# Nanobody design review: an XRE family transcriptional regulator

The starting nanobody covered a helical surface on an XRE family transcriptional regulator from Lachnospiraceae. Several leucines and a phenylalanine formed a hydrophobic patch there, bordered by polar and charged side chains.

Target sequence: MNNELIAKRLKELRKSFEYTQEFVASYLNIGRQAYSHYETGRNAPTTDTLYKLASLYHIPVNDLLKLLSPHPQETYTTPESNNIASNMLSDFLDYLGNPDNEKKLKMLNRKEKELLFCFEKISTKDQDDILEFIKIKARKK

Starting nanobody: EVQLVESGGGLVQAGESLRLSCAASGSIATALILGWYRQPPGKQREGVAAILSDGTLLYAESVKGRFAISKANAKNTVYLQMNSLRPEDTAVYYCKVWIDGLGYWGQGTQVTVSS

Folding the sequences together gives this model.
């Protein structure tokens, strides 16, 4: 069993929530040092421990269980920290929920919906500039 | 018409956690969007977290990594788990659901985080 993938993921999750090892250990009802061994890969978490951690971080337990698999997938790129919806969430949700936009958004994936949302919010001049940048990128491929 | 009732708010210390619930009077299984908003004192209401119909989870930058949105369709309930609370999280929290082309708001629940 390869503990390094799960250990790395647990550390990333804890740091992303700004939790201390002591806090997570307290949630699990274990000592901080025992928890630290999960993050160093010295010990593998039990299935019960993974269910508790998934509950703490509000993720599906399968996101953790798959890291114990003998066929690890390639590392996903870091989730886009520059997701515009994170900074303008109210406006984006209003855009997505507006029935006038239903037809134009129907077949688009999330990135395409976000692109269109942002594009519609900027000036005509900026739209022209963005289109030129996109054309440049498209030609270089 | 769908009615929404938030609960679980209260007064807590910085660093503590709260879990908000939003109970809907009808099915949320076909909702286009399930969302949580908040209105801090003296400020405009702002989006906090959302579940899209394809399961995508969205979070405001200020709560990413600390808050988690979820739902239980069988209970027609949307949840917001709020961890590592800070005084700036103090606000009235509202749920909003988009069903059948209409947006429905809850009445709000107060969350106060003392330093």

Binder I33, A50, L52, L58 and W98 lay across the stretch from target L89 to G97, and binder K96 formed a salt bridge with target D94. Numbering runs sequentially along each chain, not by an antibody scheme. All structures were modelled and each mutation was judged by a computed interface score, with nothing measured experimentally.

## CDR1 and CDR2 over the helical patch

The first candidate was L32->F + A50->V + L52->I. Binder A50 rested on target L93 and binder L52 on target L96, while binder L32 only grazed the helix. The candidate was far inferior by the score, and the start remained the running best. It had no reliable pose. Valine and isoleucine branch close to the backbone and may have fitted poorly here, but no single mutation could be blamed.

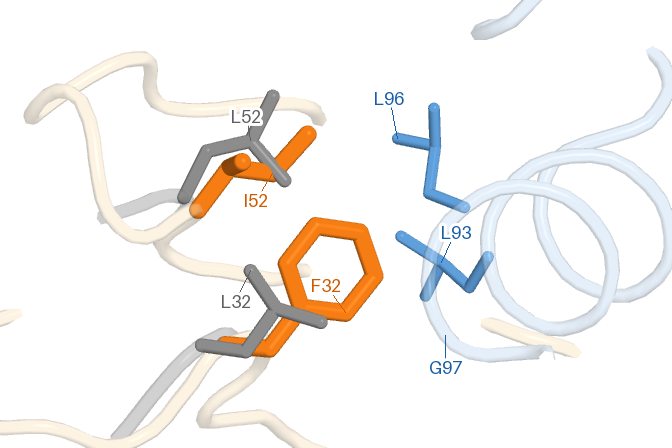
L32->F and L52->I beside target L93, L96 and G97, with old side chains gray, new ones orange and target residues blue. Throughout, dashed lines are the polar contacts of just the one model drawn; the description keeps to bonds found in a majority of the models.

Y59->F removed the hydroxyl from a tyrosine that brushed target L89. The score was essentially unchanged, so the tyrosine stayed. In a shifted pose, the phenylalanine lightly touched target S81, N82, I84 and L89, and binder G47 lost its backbone hydrogen bond to target S90. The hydroxyl apparently contributed little.

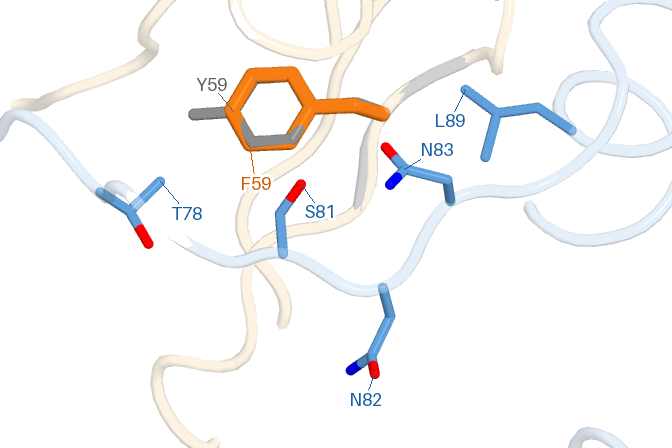
Y59->F with target T78, S81, N82, N83 and L89.

L32->G + Y59->H + G101->R changed binder residues in faint contact with target L96 and G97, L89, and P99, respectively. This candidate was expected to be a weaker binder and was dropped. It could not be placed with confidence, so contacts offered no explanation.

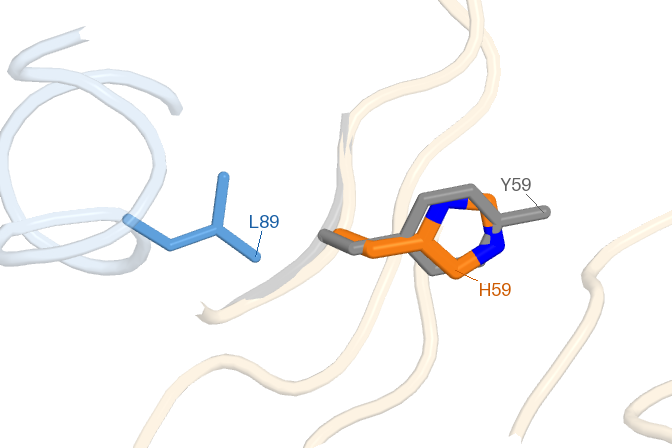
Y59->H beside target L89.

In L52->F + T56->V + L58->M, the original side chains lay against target L96, target R110, and target L89 and F92, respectively. The combination was inferior by the score and was set aside. Its pose was uncertain, and the three effects could not be separated.

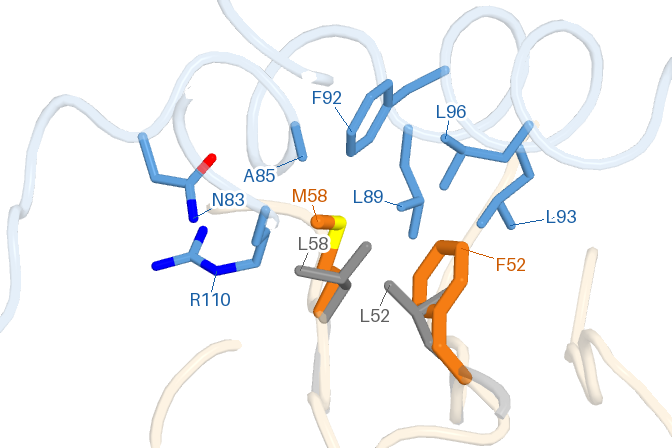
L58->M and L52->F near target L89, F92, L93 and L96.

L32->K + T56->W + L58->N again replaced the threonine on target R110 and the leucine on target L89 and F92, along with the leucine skimming target L96 and G97. Superior by the score, it became the running best. The pose moved, with binder W56 packing against target N82, F92 and R110, binder N58 hydrogen bonding to target N82, and binder K32 just reaching target E102. Binder D54 gained a salt bridge and a backbone hydrogen bond to target R110, while the bond from binder G47 to target S90 disappeared. A broad indole can cover both an aromatic ring and an arginine, which may have helped, although the gain belonged to the mutations as a set.

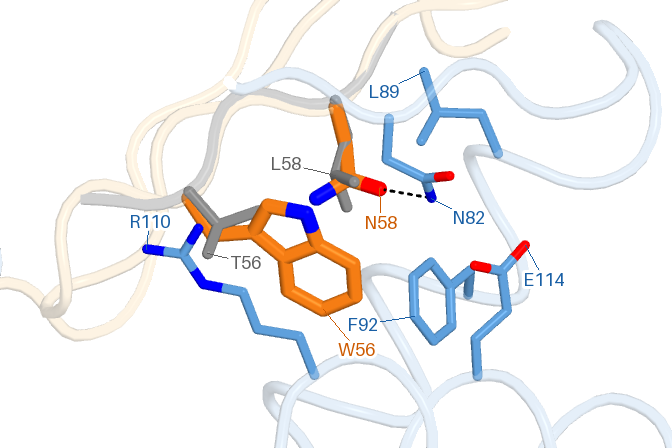
L58->N and T56->W among target N82, L89, F92 and R110.

## CDR2 and the segment before the helix

L57->Y altered a binder residue that packed against target S81 and shared a backbone hydrogen bond with target N82. A much weaker binder was expected, and the leucine was kept. No dependable pose emerged, possibly because the longer, rigid ring did not fit.

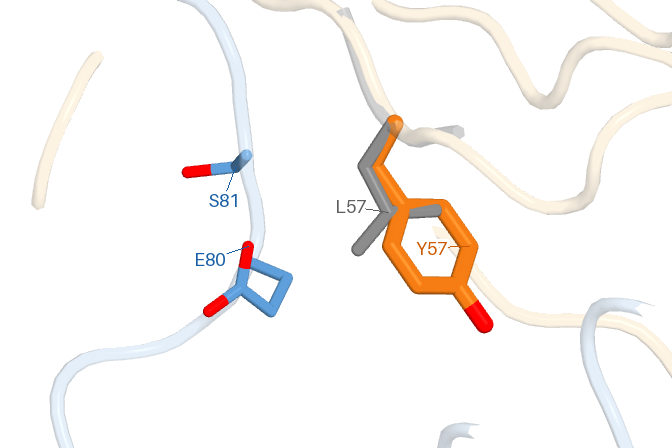
L57->Y next to target E80 and S81.

Y59->W + I99->K paired a CDR2 mutation with one in CDR3. Binder Y59 now lay on target S81, with backbone hydrogen bonds to target N82 and I84, whereas binder I99 had no persistent contact. The pair was expected to be a stronger binder, and both mutations were carried forward. With the pose shifted again, binder W59 spread over target T78, P79, S81, N82 and N83 and hydrogen bonded to the backbone of S81. Binder I51 and L57 settled on target Y76 and binder W56 reached target K113, although some contacts, including binder I33 on target L93, were lost. Binder K99 still had no stable partner, making the tryptophan the likelier contributor, but neither mutation was tested alone.

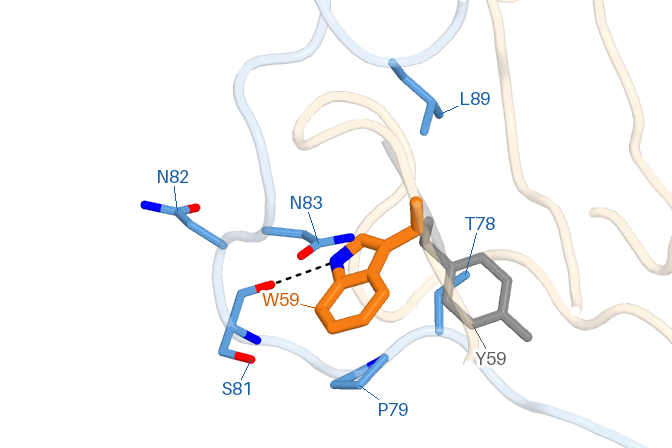
Y59->W alongside target T78, P79, S81, N82 and N83.

L57->G removed the side chain that now rested on target Y76 and T78. By the score it was far inferior to the running best. The glycine barely reached target T77, S81 and N82, binder W59 lost its hydrogen bond to target S81, and binder W59 and E61 both left target N82. The leucine probably supported neighbouring contacts as well as making its own.

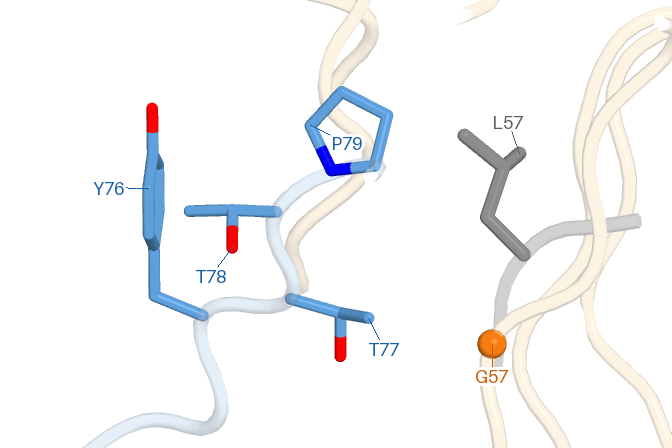
L57->G opposite target Y76, T77, T78 and P79.

## CDR1 at target L96

K32->S shortened a lysine that by then donated a hydrogen bond to the backbone of target L96. The candidate was expected to be a weaker binder, so the lysine remained. Serine made no lasting contact, probably because it was too short. Farther away, binder K64 lost its packing on target S81, and binder R66 its backbone hydrogen bond to target T78.

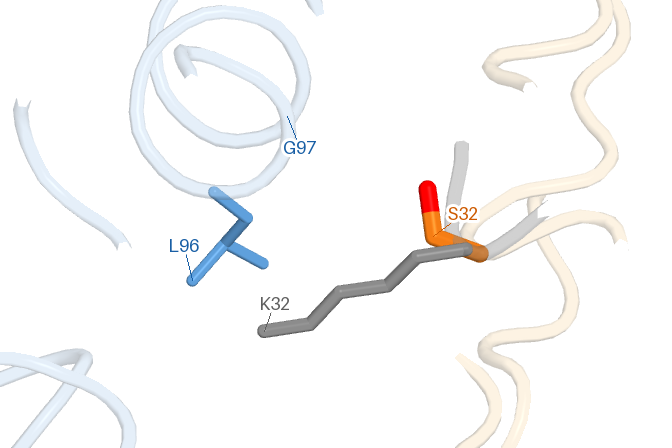
K32->S near target L96 and G97.

Next door, I33->Y replaced an isoleucine packed against target L96. It was far inferior by the score and was discarded. The modelling found no convincing pose, and a plausible reading was that tyrosine was too bulky so close to the helix.

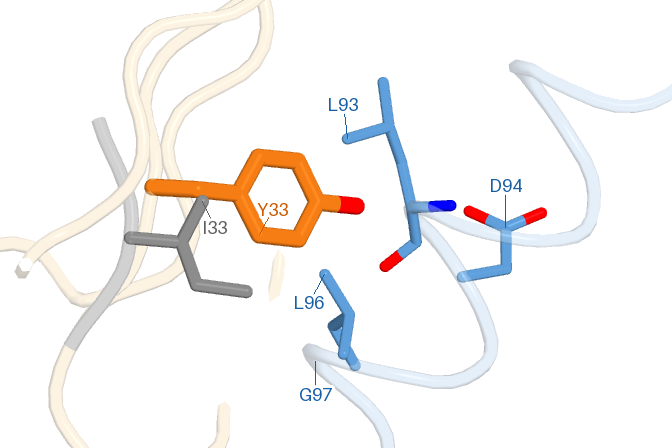
I33->Y facing target L93, D94, L96 and G97.

## CDR2 around target Y76 and R110

I51->V trimmed one carbon from a side chain touching target Y76. This candidate was superior by the score and took over as the running best. Valine packed against the same tyrosine, so the contacts did not explain the gain.

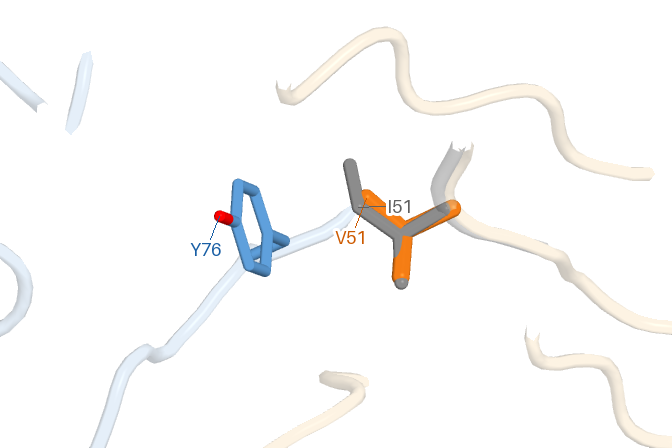
I51->V beside target Y76.

I33->V + L57->F shrank the residue on target L96 and enlarged the one on target Y76 and T78. The result was expected to be a far weaker binder, and neither mutation was kept. Its placement was unresolved. The phenylalanine echoed the earlier tyrosine at binder position 57, but reduced packing by the valine could also have mattered.

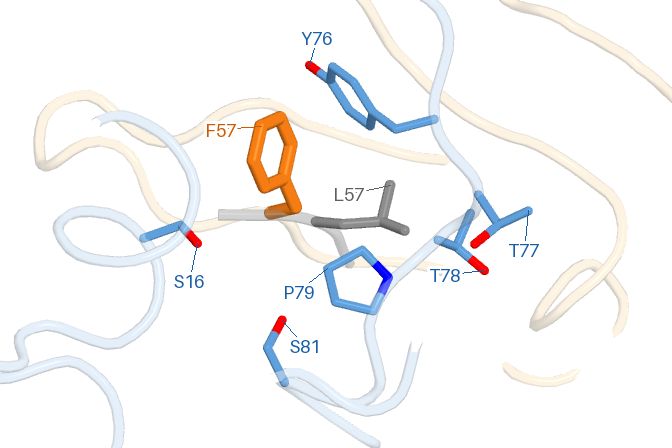
L57->F near target Y76, T77, T78, P79 and S81.

L57->P exchanged that same leucine on target Y76 and T78 for proline. It was far inferior to the running best by the score. Proline only brushed target T77 and N82, and binder W59 lost both its hydrogen bond to target S81 and its packing on target N83. As with glycine, insufficient reach was a likely cause, perhaps compounded by proline's constrained backbone.

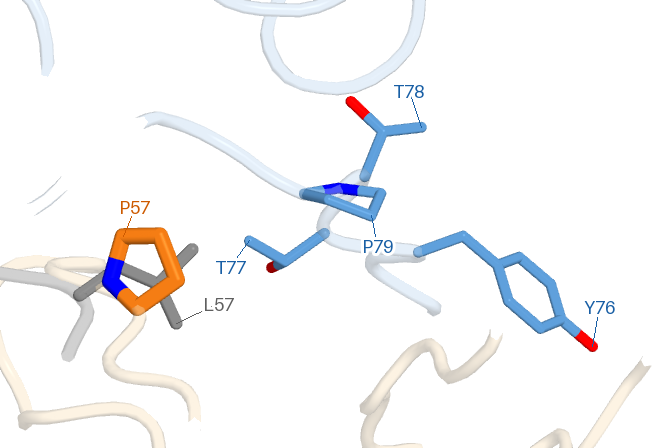
L57->P with target Y76, T77, T78 and P79.

D54->E lengthened the acidic side chain that formed a salt bridge with target R110. The prediction was for a much weaker binder, and the aspartate was retained. There was no trustworthy pose to inspect. Since the charge was preserved, the position probably depended on aspartate's length or its influence on the loop's shape.

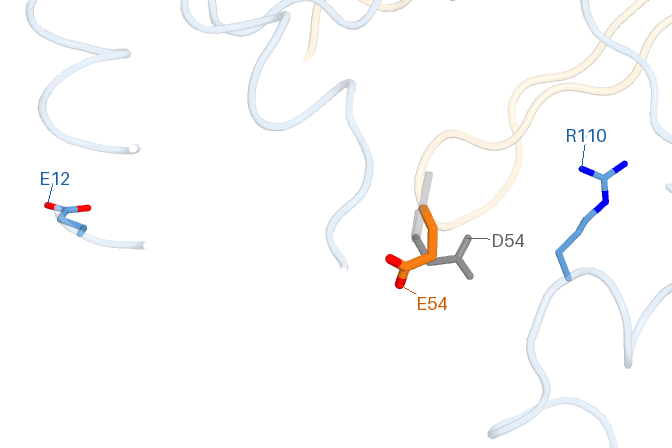
D54->E with target E12 and R110.

L57->E put a carboxylate in place of the leucine covering target Y76 and T78. The candidate was far inferior by the score and was not adopted. The pose shifted and the glutamate found no steady partner. Binder V51 came off target Y76, and binder W59 lost its packing on target P79 and its hydrogen bond to target S81. A charged group seemed a poor substitute for nonpolar packing.

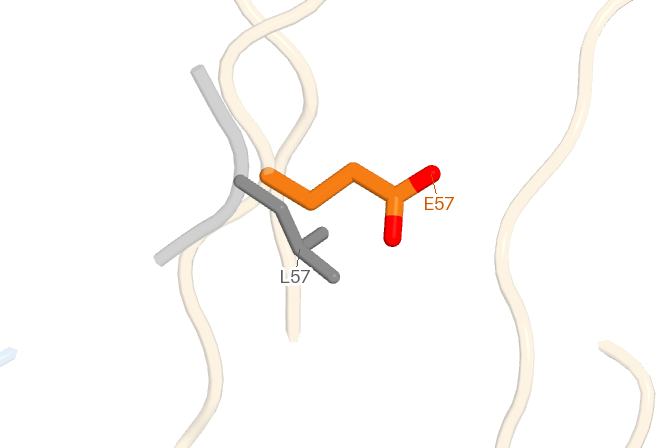
L57->E, with no target residue close enough to be drawn.

V51->P + S53->P + W56->F changed the valine on target Y76, a serine grazing target K8 and E12, and the tryptophan spanning target F92, L96, R110 and K113. This candidate was expected to be a far weaker binder, and the running best stood. No clear pose was found. The prolines may have distorted CDR2, or the smaller ring may have covered too little surface.

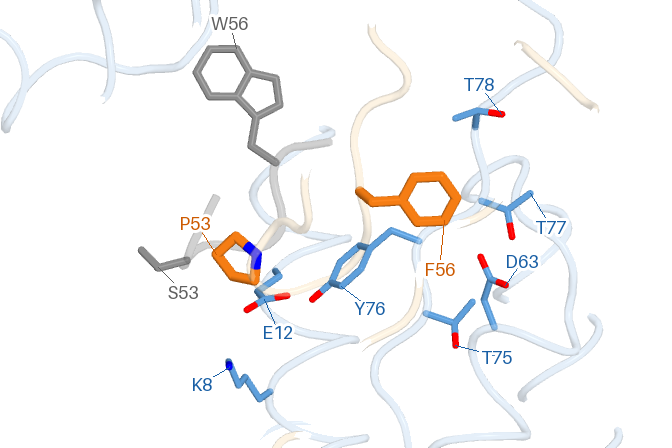
W56->F and S53->P, with target residues including K8, E12 and Y76.

## The whole interface

The best design carried L32->K + I51->V + T56->W + L58->N + Y59->W + I99->K. It was far superior to the start by the score, and its predicted interface was moderately confident.

Final nanobody: EVQLVESGGGLVQAGESLRLSCAASGSIATAKILGWYRQPPGKQREGVAAVLSDGWLNWAESVKGRFAISKANAKNTVYLQMNSLRPEDTAVYYCKVWKDGLGYWGQGTQVTVSS

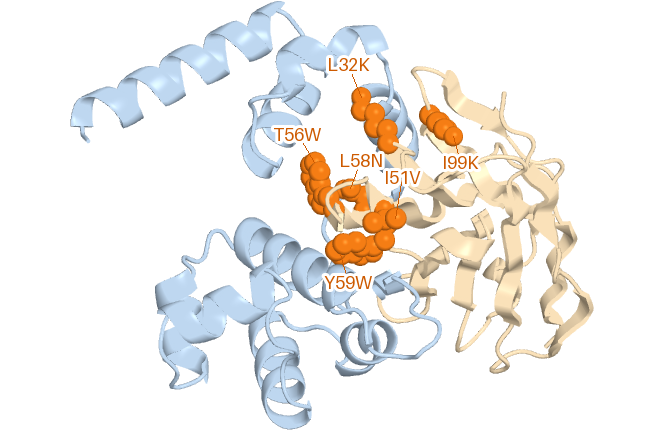
The final complex, with the target pale blue, the binder pale orange and side chains that differ from the start as orange spheres.

The predictions favored a binder that covered both the helical patch and the strand and loop before it. On the helix, binder I33, A50, L52 and W98 supplied nonpolar packing around target L93 and L96. At the edges, the long binder K32 reached the target backbone and binder K96 paired with target D94. Binder framework residues between V63 and K71 ran along target E74 to E80, largely through backbone hydrogen bonds, though none was mutated.

In the binder's CDR2, the favored set was valine at 51 and leucine at 57 against target Y76, aspartate at 54 for target R110, and tryptophans at 56 and 59 for broad coverage. The tryptophans and binder N58 were supported only in combinations. The predictions argued most consistently against replacing binder L57, whether with glycine, proline, glutamate or an aromatic residue. They also disfavored serine at binder position 32, tyrosine at 33 and even the conservative glutamate at 54.